The target was the energy transducer TonB from Acidocella, possibly a single domain of the protein. TonB proteins relay energy from the inner membrane of Gram-negative bacteria to transporters in the outer membrane.

The site centered on a target helix carrying P98, F99, D101, Q102, M105, G106, A109 and D110. On one side lay the strand from H90 to S93 and a loop containing S94, G96 and S97. On the other, Y60 and P62 led into a helix beginning at E63 and A64. All structures and binding effects described here were computed, and none was tested by experiment.

Target sequence: MNNMSYGTPAPPVPQAHRAMNLSLPMSDAQAVNAPELTIKGNIGADWNAALSKWVNDHKYYPEAAAAQGQQGSVQVEFTVDRQGNVTGLHMLSSSGSPFLDQAWMGMFADNQLPPFPPGTKDSHITVDATMHYEIVP

Starting binder: MRELSEEEFEEIFEKAFKSFMERQKEILKFQMEEIAKEAKSKEEFEEKFKELMEQFALAFEEELKRALEKAKKED

Here is the predicted structure of the unmutated complex.
């Protein structure tokens, strides 16, 4: 009975692409993206700052997602070695949008991250990275 | 901006396609689980799956355009 209500139920989180901000002129709406990083391991704050800067320099809002008013959060987890190479990239949570999911994962899959600072004891660091894609009126 | 040779285009396309397809495994896993929960019939499942595949094709097209634009601007 409840399983017979398919489609876009009223309360579901990924309603962003349906809700296109029709109450606002599209020219006033802004597509924003805000990363959130959780670093699991013993590494210095210098690396945290470098990674944050790197992410902000590379992030973008996919055009197709923005044009359709799609919003949501994508969470991934990956491992980084001393040279900034990414391994073990996998998705922990989907935004409901293939555009948003692909953009966030591709950013880490296709690039080399900042190398570790000198003196870092851990050879590998695990990162949980969440991107919040929002359309702000 | 520079023109890309056919060989450069092929290399960019192949790299983009391979990278995109690797990510499909994880994204499809999550999206297919959602479709399976929501679909009430085989027909509804097939329709939602078709829509998902169309969105992935569009997502690849956008990724490819970005890669080509980046290559045309690089030093």
């Amino acid at each position: 009975m409840n399983n017979m209500s398919y489609g876009t139920p009223a309360p579901p989180v990924p309603q962003a692409h349906r809700a296109m901000n029709l109450s606002l002129p599209m020219s006033d709406a802004q597509a924003v993206n805000a990363p959130e990083l959780t670093i699991k391991g013993n590494i210095g704050a210098d690396w945290n700052a470098a990674l944050s800067k790197w992410v902000n320099d590379h992030k973008y809002y996919p055009e197709a997602a923005a044009a359709q008013g799609q919003q949501g959060s994508v969470q991934v987890e990956f491992t980084v070695d001393r040279q900034g190479n990414v391994t073990g990239l996998h998705m922990l949570s989907s935004s409901g949008s293939p555009f948003l999911d692909q953009a966030w994962m591709g950013m880490f899959a296709d690039n080399q991250l900042p190398p570790f600072p000198p003196g870092t004891k851990d050879s590998h660091i695990t990162v949980d990275a969440t991107m919040h894609y929002e359309i702000v009126p | 901006m520079r023109e890309l040779s056919e060989e450069e285009f092929e290399e960019i396309f192949e790299k983009a396609f391979k990278s995109f397809m690797e990510r499909q495994k994880e994204i499809l896993k999550f999206q297919m689980e959602e479709i399976a929960k929501e679909a009430k019939s085989k027909e509804e499942f097939e329709e939602k799956f078709k829509e998902l595949m169309e969105q992935f094709a569009l997502a690849f097209e956008e990724e490819l355009k970005r890669a080509l634009e980046k290559a045309k601007k690089e030093d």

The binder was a 75-residue minibinder with two helices. Helix 1 used S19, F20, R23, E26, I27, F30 and Q31 to cover the target's central helix and strand. Helix 2 laid L52, Q55, F56, L58 and A59 over target P98 and F99, while its E62, E63 and R66 reached the stretch from target Y60 to A64. Each mutant was compared with the parent sequence, meaning the best design up to that point. Mutations always refer to the binder.

## A57D

A57D scored far above the starting sequence and became the parent. Neither alanine nor aspartate at this helix 2 position kept contact with the target. Elsewhere, the binder's F20 backbone and Q55 gained hydrogen bonds to target Q102 and Q70 respectively, and its Q31 settled against target P98. A like-charge encounter between binder E62 and target E63 also disappeared. The benefit was presumably indirect, perhaps through a small adjustment in how the helices sat.

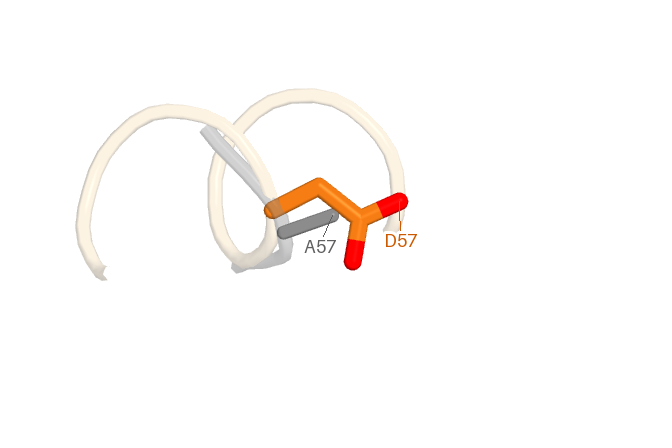
A57D, with no target residue near enough to draw; close-ups show the old side chain in gray, the new one in orange and target residues in blue. In every panel, a dashed line is a polar contact in that particular model; a bond that most other predictions lack is treated as absent in the text.

## F9Y/K73R

F9Y/K73R scored level with the parent sequence and was not kept. Both mutations were conservative, and neither position engaged the target before or after. Binder Q31 lost its packing against target P98, at no evident cost.

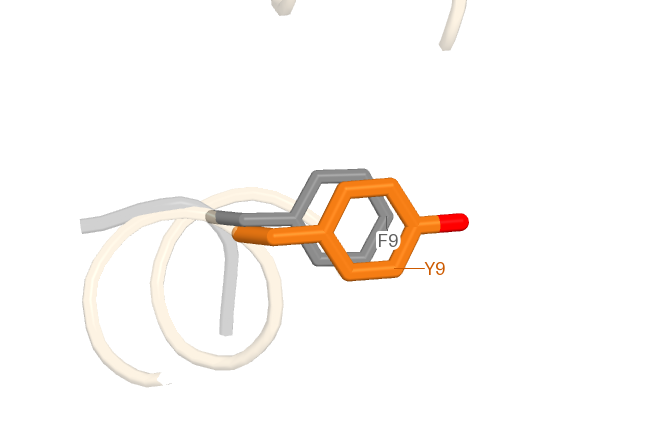
F9Y, with no target residue close enough to show.

## Q31H/E54K

The predicted effect of Q31H/E54K was positive, and both mutations were carried forward. Binder Q31 had rested against target G96 and P98 and hydrogen-bonded to D101. Histidine preserved all of this and also touched S97, so its flat, polar ring may suit the loop. Binder F56 gained packing on target Q102, while Q55 lost its bond to target Q70. Position 54 stayed off the interface, but its charge reversal could also have contributed.

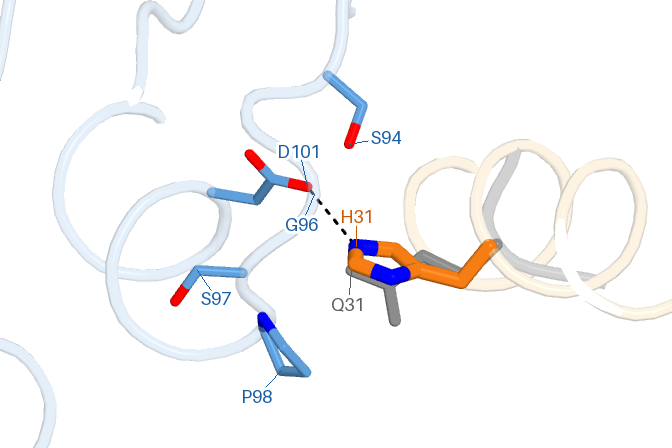
Q31H beside target S94, G96, S97, P98 and D101, with the old binder laid onto the new pose.

## F20Q/F30I

F20Q/F30I was predicted to impair binding severely. Binder F20 had packed against target Q102, which glutamine failed to do. F30 had spanned target M91, L92 and S94, whereas the shorter, branched isoleucine reached only M91. Binder R23 also lost a hydrogen bond to target Q102, and new polar contacts from binder H31 and Q55 did not compensate. Either missing ring could have caused the drop.

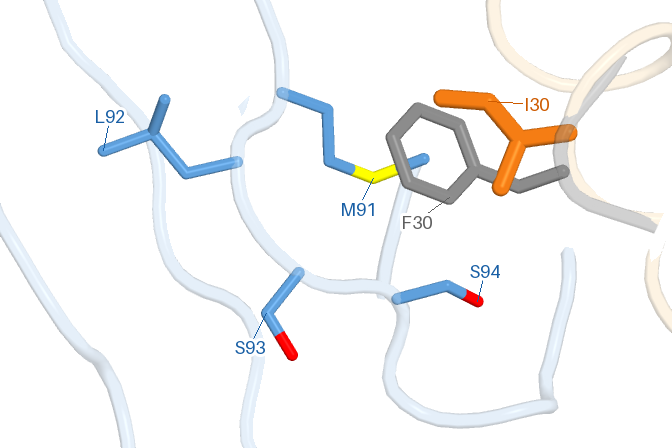
F30I against target M91, L92, S93 and S94.

## E63Q/K72M

E63Q/K72M scored well below the parent sequence. Binder E63 had sat near the like-charged target D110, and glutamine replaced that encounter with a hydrogen bond to target Y60 and packing on Q102. This looked favorable locally, but helix 1 gave up the bond from S19 to target D110, along with F20 and R23 contacts to target Q102. Position 72 made no lasting contact, and the two mutations' effects could not be separated.

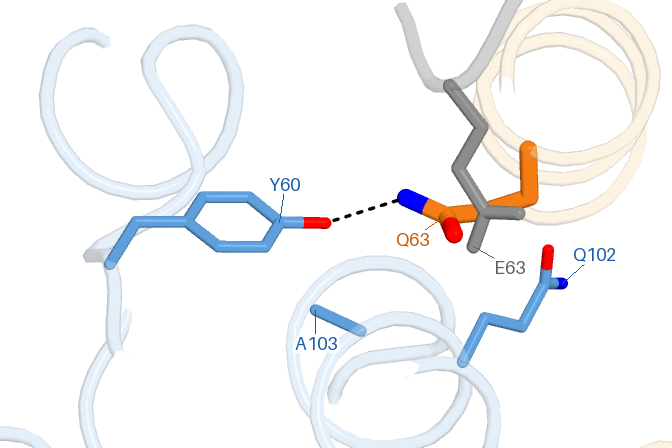
E63Q near target Y60, Q102 and A103.

## F30M/K72N

For F30M/K72N, the predicted effect was strongly negative. Methionine at binder position 30 touched target M91 and S93 but gave up L92 and S94. As with isoleucine, a nonpolar chain did not reproduce the ring's coverage, suggesting that this surface suits a broad, flat side chain. K72N lay away from the interface but may have shared in the loss.

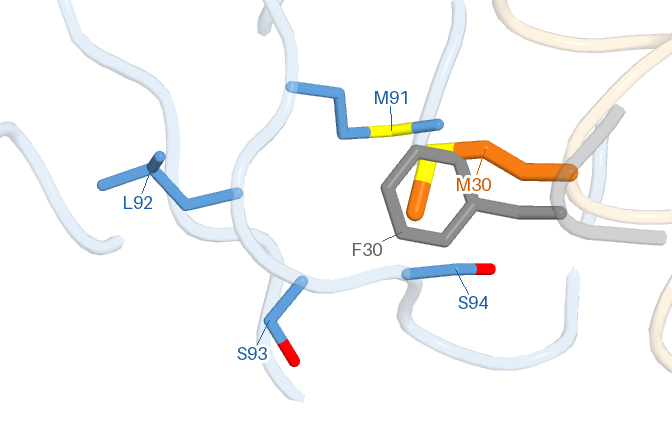
F30M over the target segment from M91 to S94.

## A59N/E62Q

A59N/E62Q fell far below the parent sequence, and the complex could no longer be modeled with confidence. In the parent, binder A59 lay against target F99. Binder E62 packed on target P62 and E63 and hydrogen-bonded to the backbone of target E63 and A64. A carboxylate suits the exposed backbone NH groups at the start of a helix, so neutralizing it may have been costly, as may placing a larger polar group against target F99.

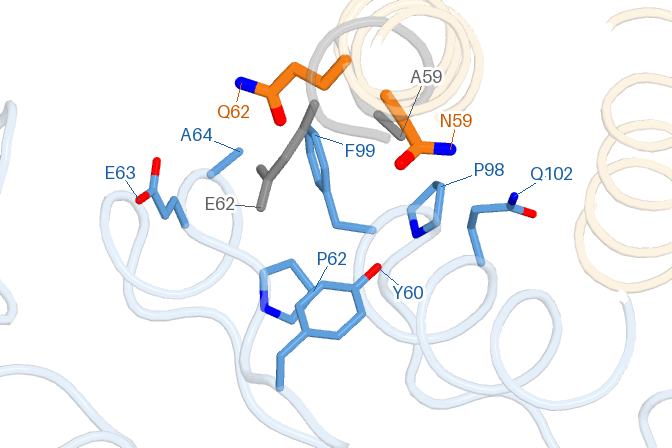
A59N/E62Q with target Y60, P62, E63, A64, P98, F99 and Q102.

## R23W/E63G

R23W/E63G was predicted to impair binding markedly. Binder R23 had lain along target M105, G106 and A109, hydrogen-bonded to Q102 and formed a salt bridge with D110. Tryptophan covered the same surface but made neither polar interaction. Glycine at binder position 63 only grazed target Q102 and, being a poor helix former, may also have loosened helix 2.

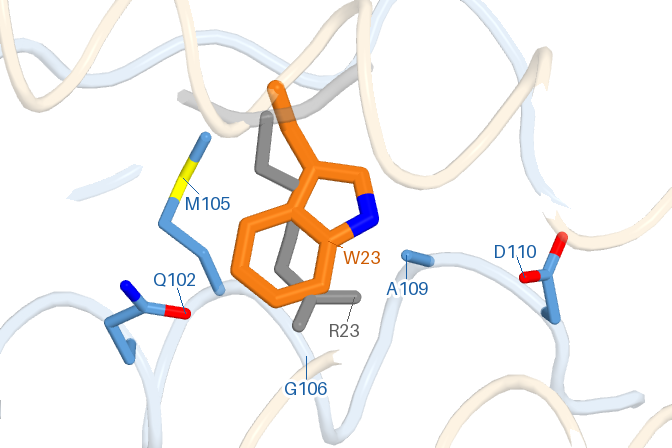
R23W along target Q102, M105, G106, A109 and D110.

## K72Y

K72Y alone scored far below the parent sequence. Neither residue at this position near the binder's C-terminus held a contact with the target, and the contacts offered no explanation. The result meant that K72M and K72N could not be assumed harmless in the earlier double mutants.

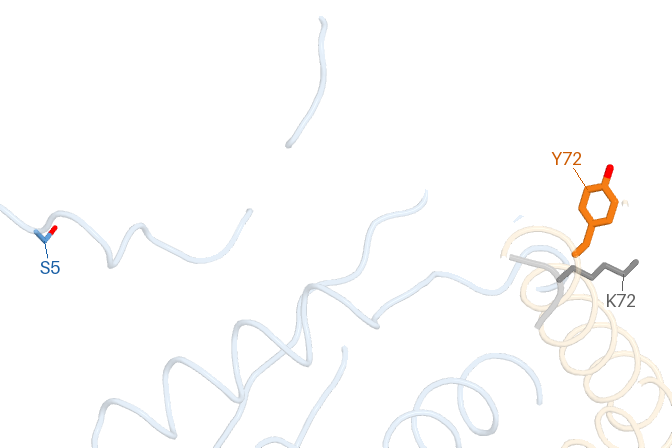
K72Y with target S5.

## E26P/E63Q

The predicted effect of E26P/E63Q was large and negative. Binder E26 had packed against target H90 and M91 and hydrogen-bonded to the M91 backbone. Proline only brushed M91, and it probably strained helix 1 because it lacks a backbone NH. Nearby, binder F30 lost touch with target L92. A hydrogen bond from binder Q63 to target D110 and a salt bridge from binder K65 to target E63 did not rescue the mutant.

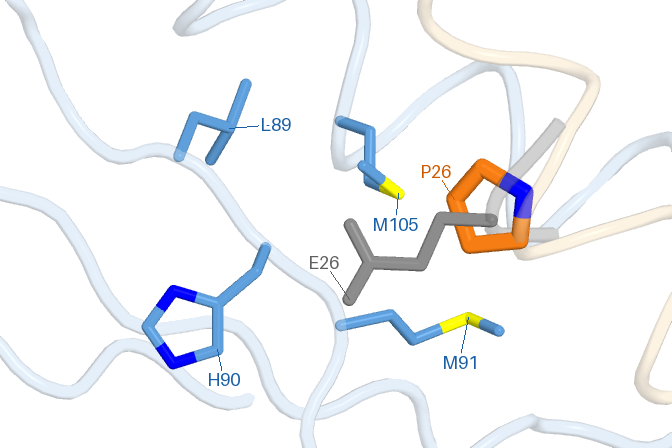
E26P beside target L89, H90, M91 and M105.

## A59V/E69S

A59V/E69S scored much lower than the parent sequence. Valine extended the reach of binder position 59 from target F99 to P98 and Q102 as well. However, binder Q55, F56 and E62 lost their packing on target F99, Q102 and P62 respectively. The extra bulk may have propped helix 2 away from the surface, although E69S, which made no contact, could also have mattered.

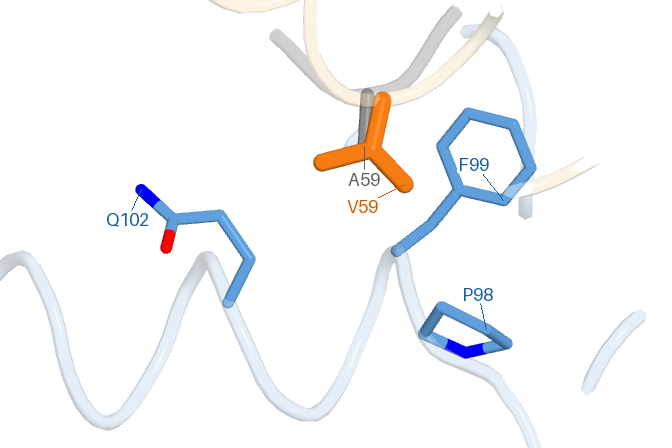
A59V facing target P98, F99 and Q102.

## F20L/E62Q

Binding was predicted to suffer badly with F20L/E62Q. Leucine at binder position 20 still packed on target Q102. Binder Q62, however, lost the backbone hydrogen bonds to target E63 and A64 and rested on target F99 instead. Binder R23, E26 and F56 each shed a contact too. This again pointed to a need for the carboxylate at position 62, though E62Q was never tested alone.

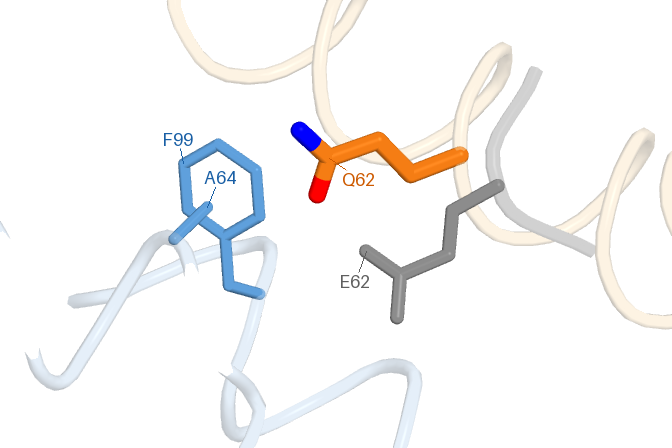
E62Q with target A64 and F99, the old binder superimposed on the new pose.

## E62R/K65E

E62R/K65E scored far below the parent sequence and yielded no reliable binding pose. Arginine at binder position 62 could not accept hydrogen bonds from the target backbone as glutamate had. Binder K65 had only skimmed target E63, but glutamate there would bring like charges together. Either reversal might have disrupted this end of the interface.

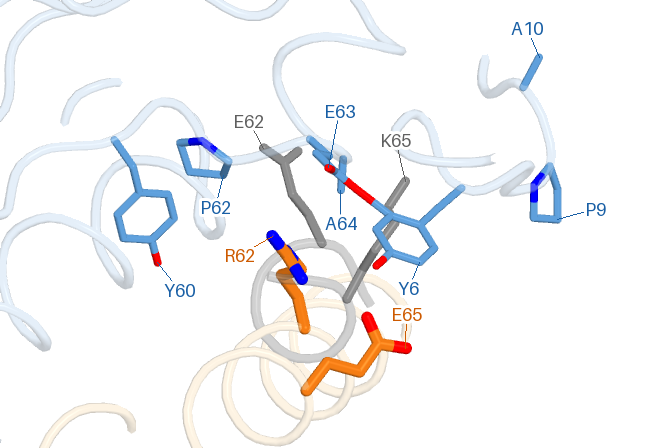
E62R/K65E with target residues including Y60, P62, E63 and A64.

## E63Y

E63Y had a strongly negative predicted effect. Tyrosine replaced the like-charge encounter with target D110 by a hydrogen bond and packing against that residue, while binder F56 lost contact with target Q102. These changes did not readily explain so large a drop. Glutamine, glycine and tyrosine at binder position 63 had all appeared in poorer mutants, so the apparent repulsion was a misleading guide.

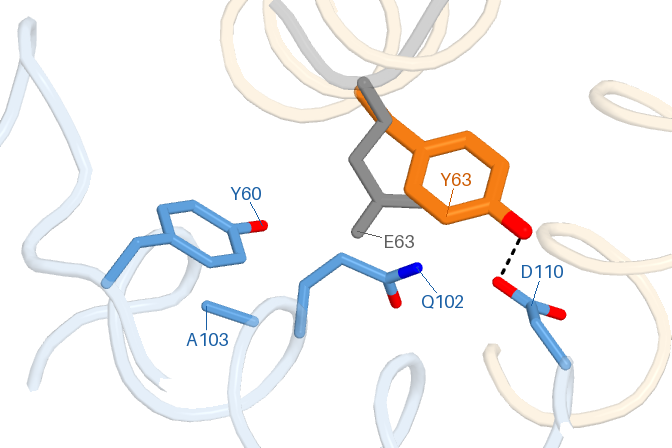
E63Y among target Y60, Q102, A103 and D110.

## F9Y/R23Y

F9Y/R23Y came out well below the parent sequence. Like tryptophan, tyrosine at binder position 23 covered target Q102, M105, G106 and A109 but lost the hydrogen bond to Q102 and the salt bridge to D110. F9Y remained off the interface and had earlier been part of a neutral mutant, which made R23Y the likelier cause.

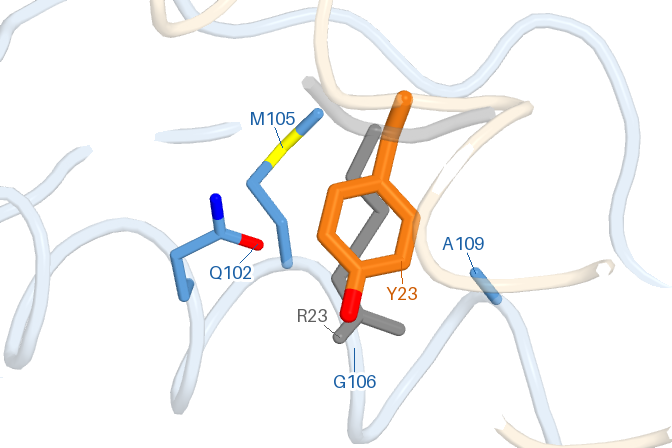
R23Y over target Q102, M105, G106 and A109, with the old binder laid onto the new pose.

## F13Y/F17E

F13Y/F17E was predicted to improve binding and became the parent sequence. Neither helix 1 position had a persistent target contact before or after, so the interface did not account for the gain. Making this part of the binder more polar may have helped, but neither mutation was examined separately.

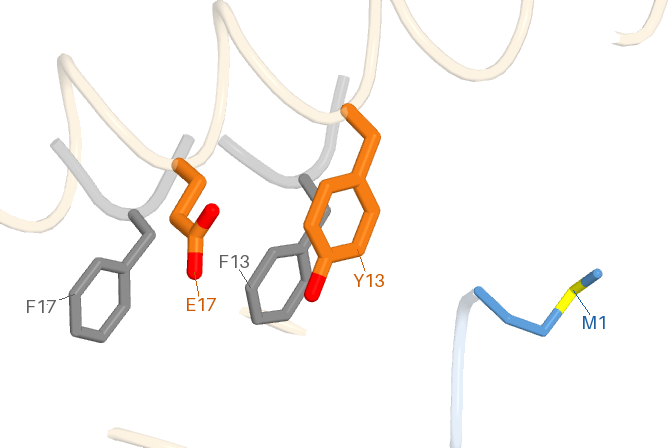
F13Y/F17E with target M1.

## R23Q

R23Q scored far below the parent sequence. Glutamine touched only target A109, losing arginine's salt bridge to D110, its hydrogen bonds to Q102 and its packing on M105 and G106. The binder shifted, and its F20 and F56 also lost contacts with target Q102. Together with the aromatic substitutions, this single mutation suggested that the position needed both reach and positive charge.

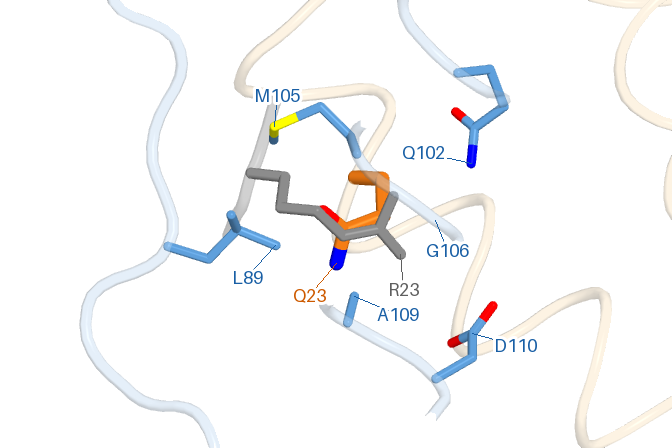
R23Q with target L89, Q102, M105, G106, A109 and D110.

## L52Y

The predicted effect of L52Y was sharply negative. Tyrosine packed on target P98 as leucine had, but the binder moved. Its H31 came off target P98, and its R23 lost the hydrogen bond to the target Q102 backbone. The larger ring probably crowded a spot where both binder helices met the same proline.

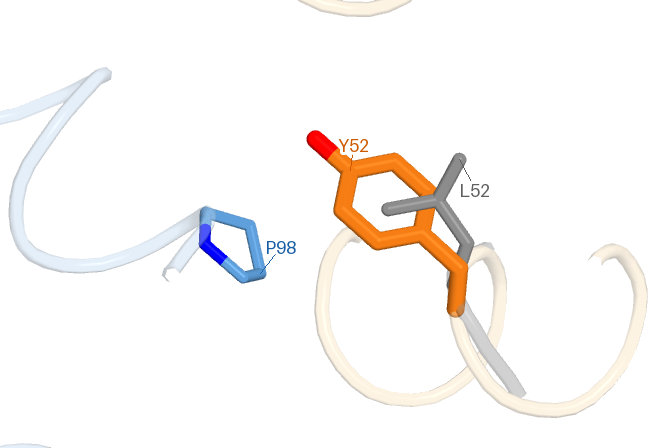
L52Y against target P98, with the old binder superimposed on the new pose.

## Final design

The best design carried F13Y/F17E/Q31H/E54K/A57D. It scored far above the starting sequence, and its interface was predicted with confidence. Of the five mutated positions, only 31 made steady contact with the target.

Final sequence: MRELSEEEFEEIYEKAEKSFMERQKEILKFHMEEIAKEAKSKEEFEEKFKELMKQFDLAFEEELKRALEKAKKED

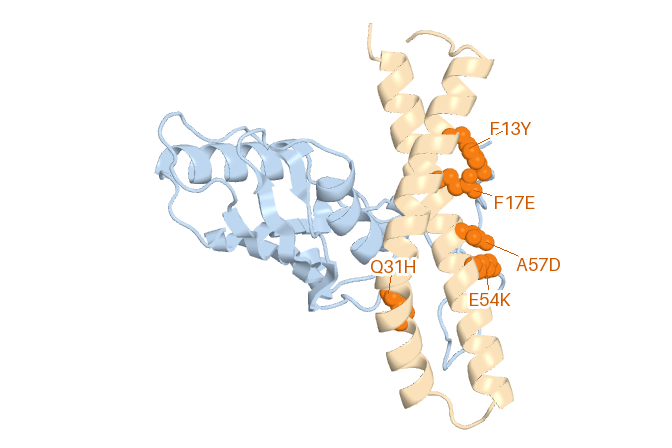
The final complex, with the target in pale blue, the binder in pale orange and side chains differing from the start as orange spheres.

## What the predictions favored

On binder helix 1, the clearest preference was for arginine at position 23, long enough to lie across target M105, G106 and A109 while bonding to Q102 and D110. The target strand appeared to favor glutamate at binder position 26 and phenylalanine at 30, and the loop leading to target P98 accommodated histidine at 31. Binder S19, F20 and I27 completed this face.

On helix 2, the predictions favored a close fit over target P98 and F99, with leucine at binder position 52 and alanine at 59, flanked by Q55, F56 and L58. Glutamate at binder position 62 suited the backbone of target E63 and A64. The evidence for positions 20, 26, 30, 59 and 62 came only from double mutants and was less certain.

The changes to avoid were loss of charge at binder position 23 or 62, extra bulk at 52 or 59, loss of the rings at 20 and 30, and proline within helix 1. Binder E63 and K72 were also best retained, although their contacts did not show why. Away from the interface, the predictions favored D57 and the Y13/E17 pair, so positions without target contacts could not be treated as neutral.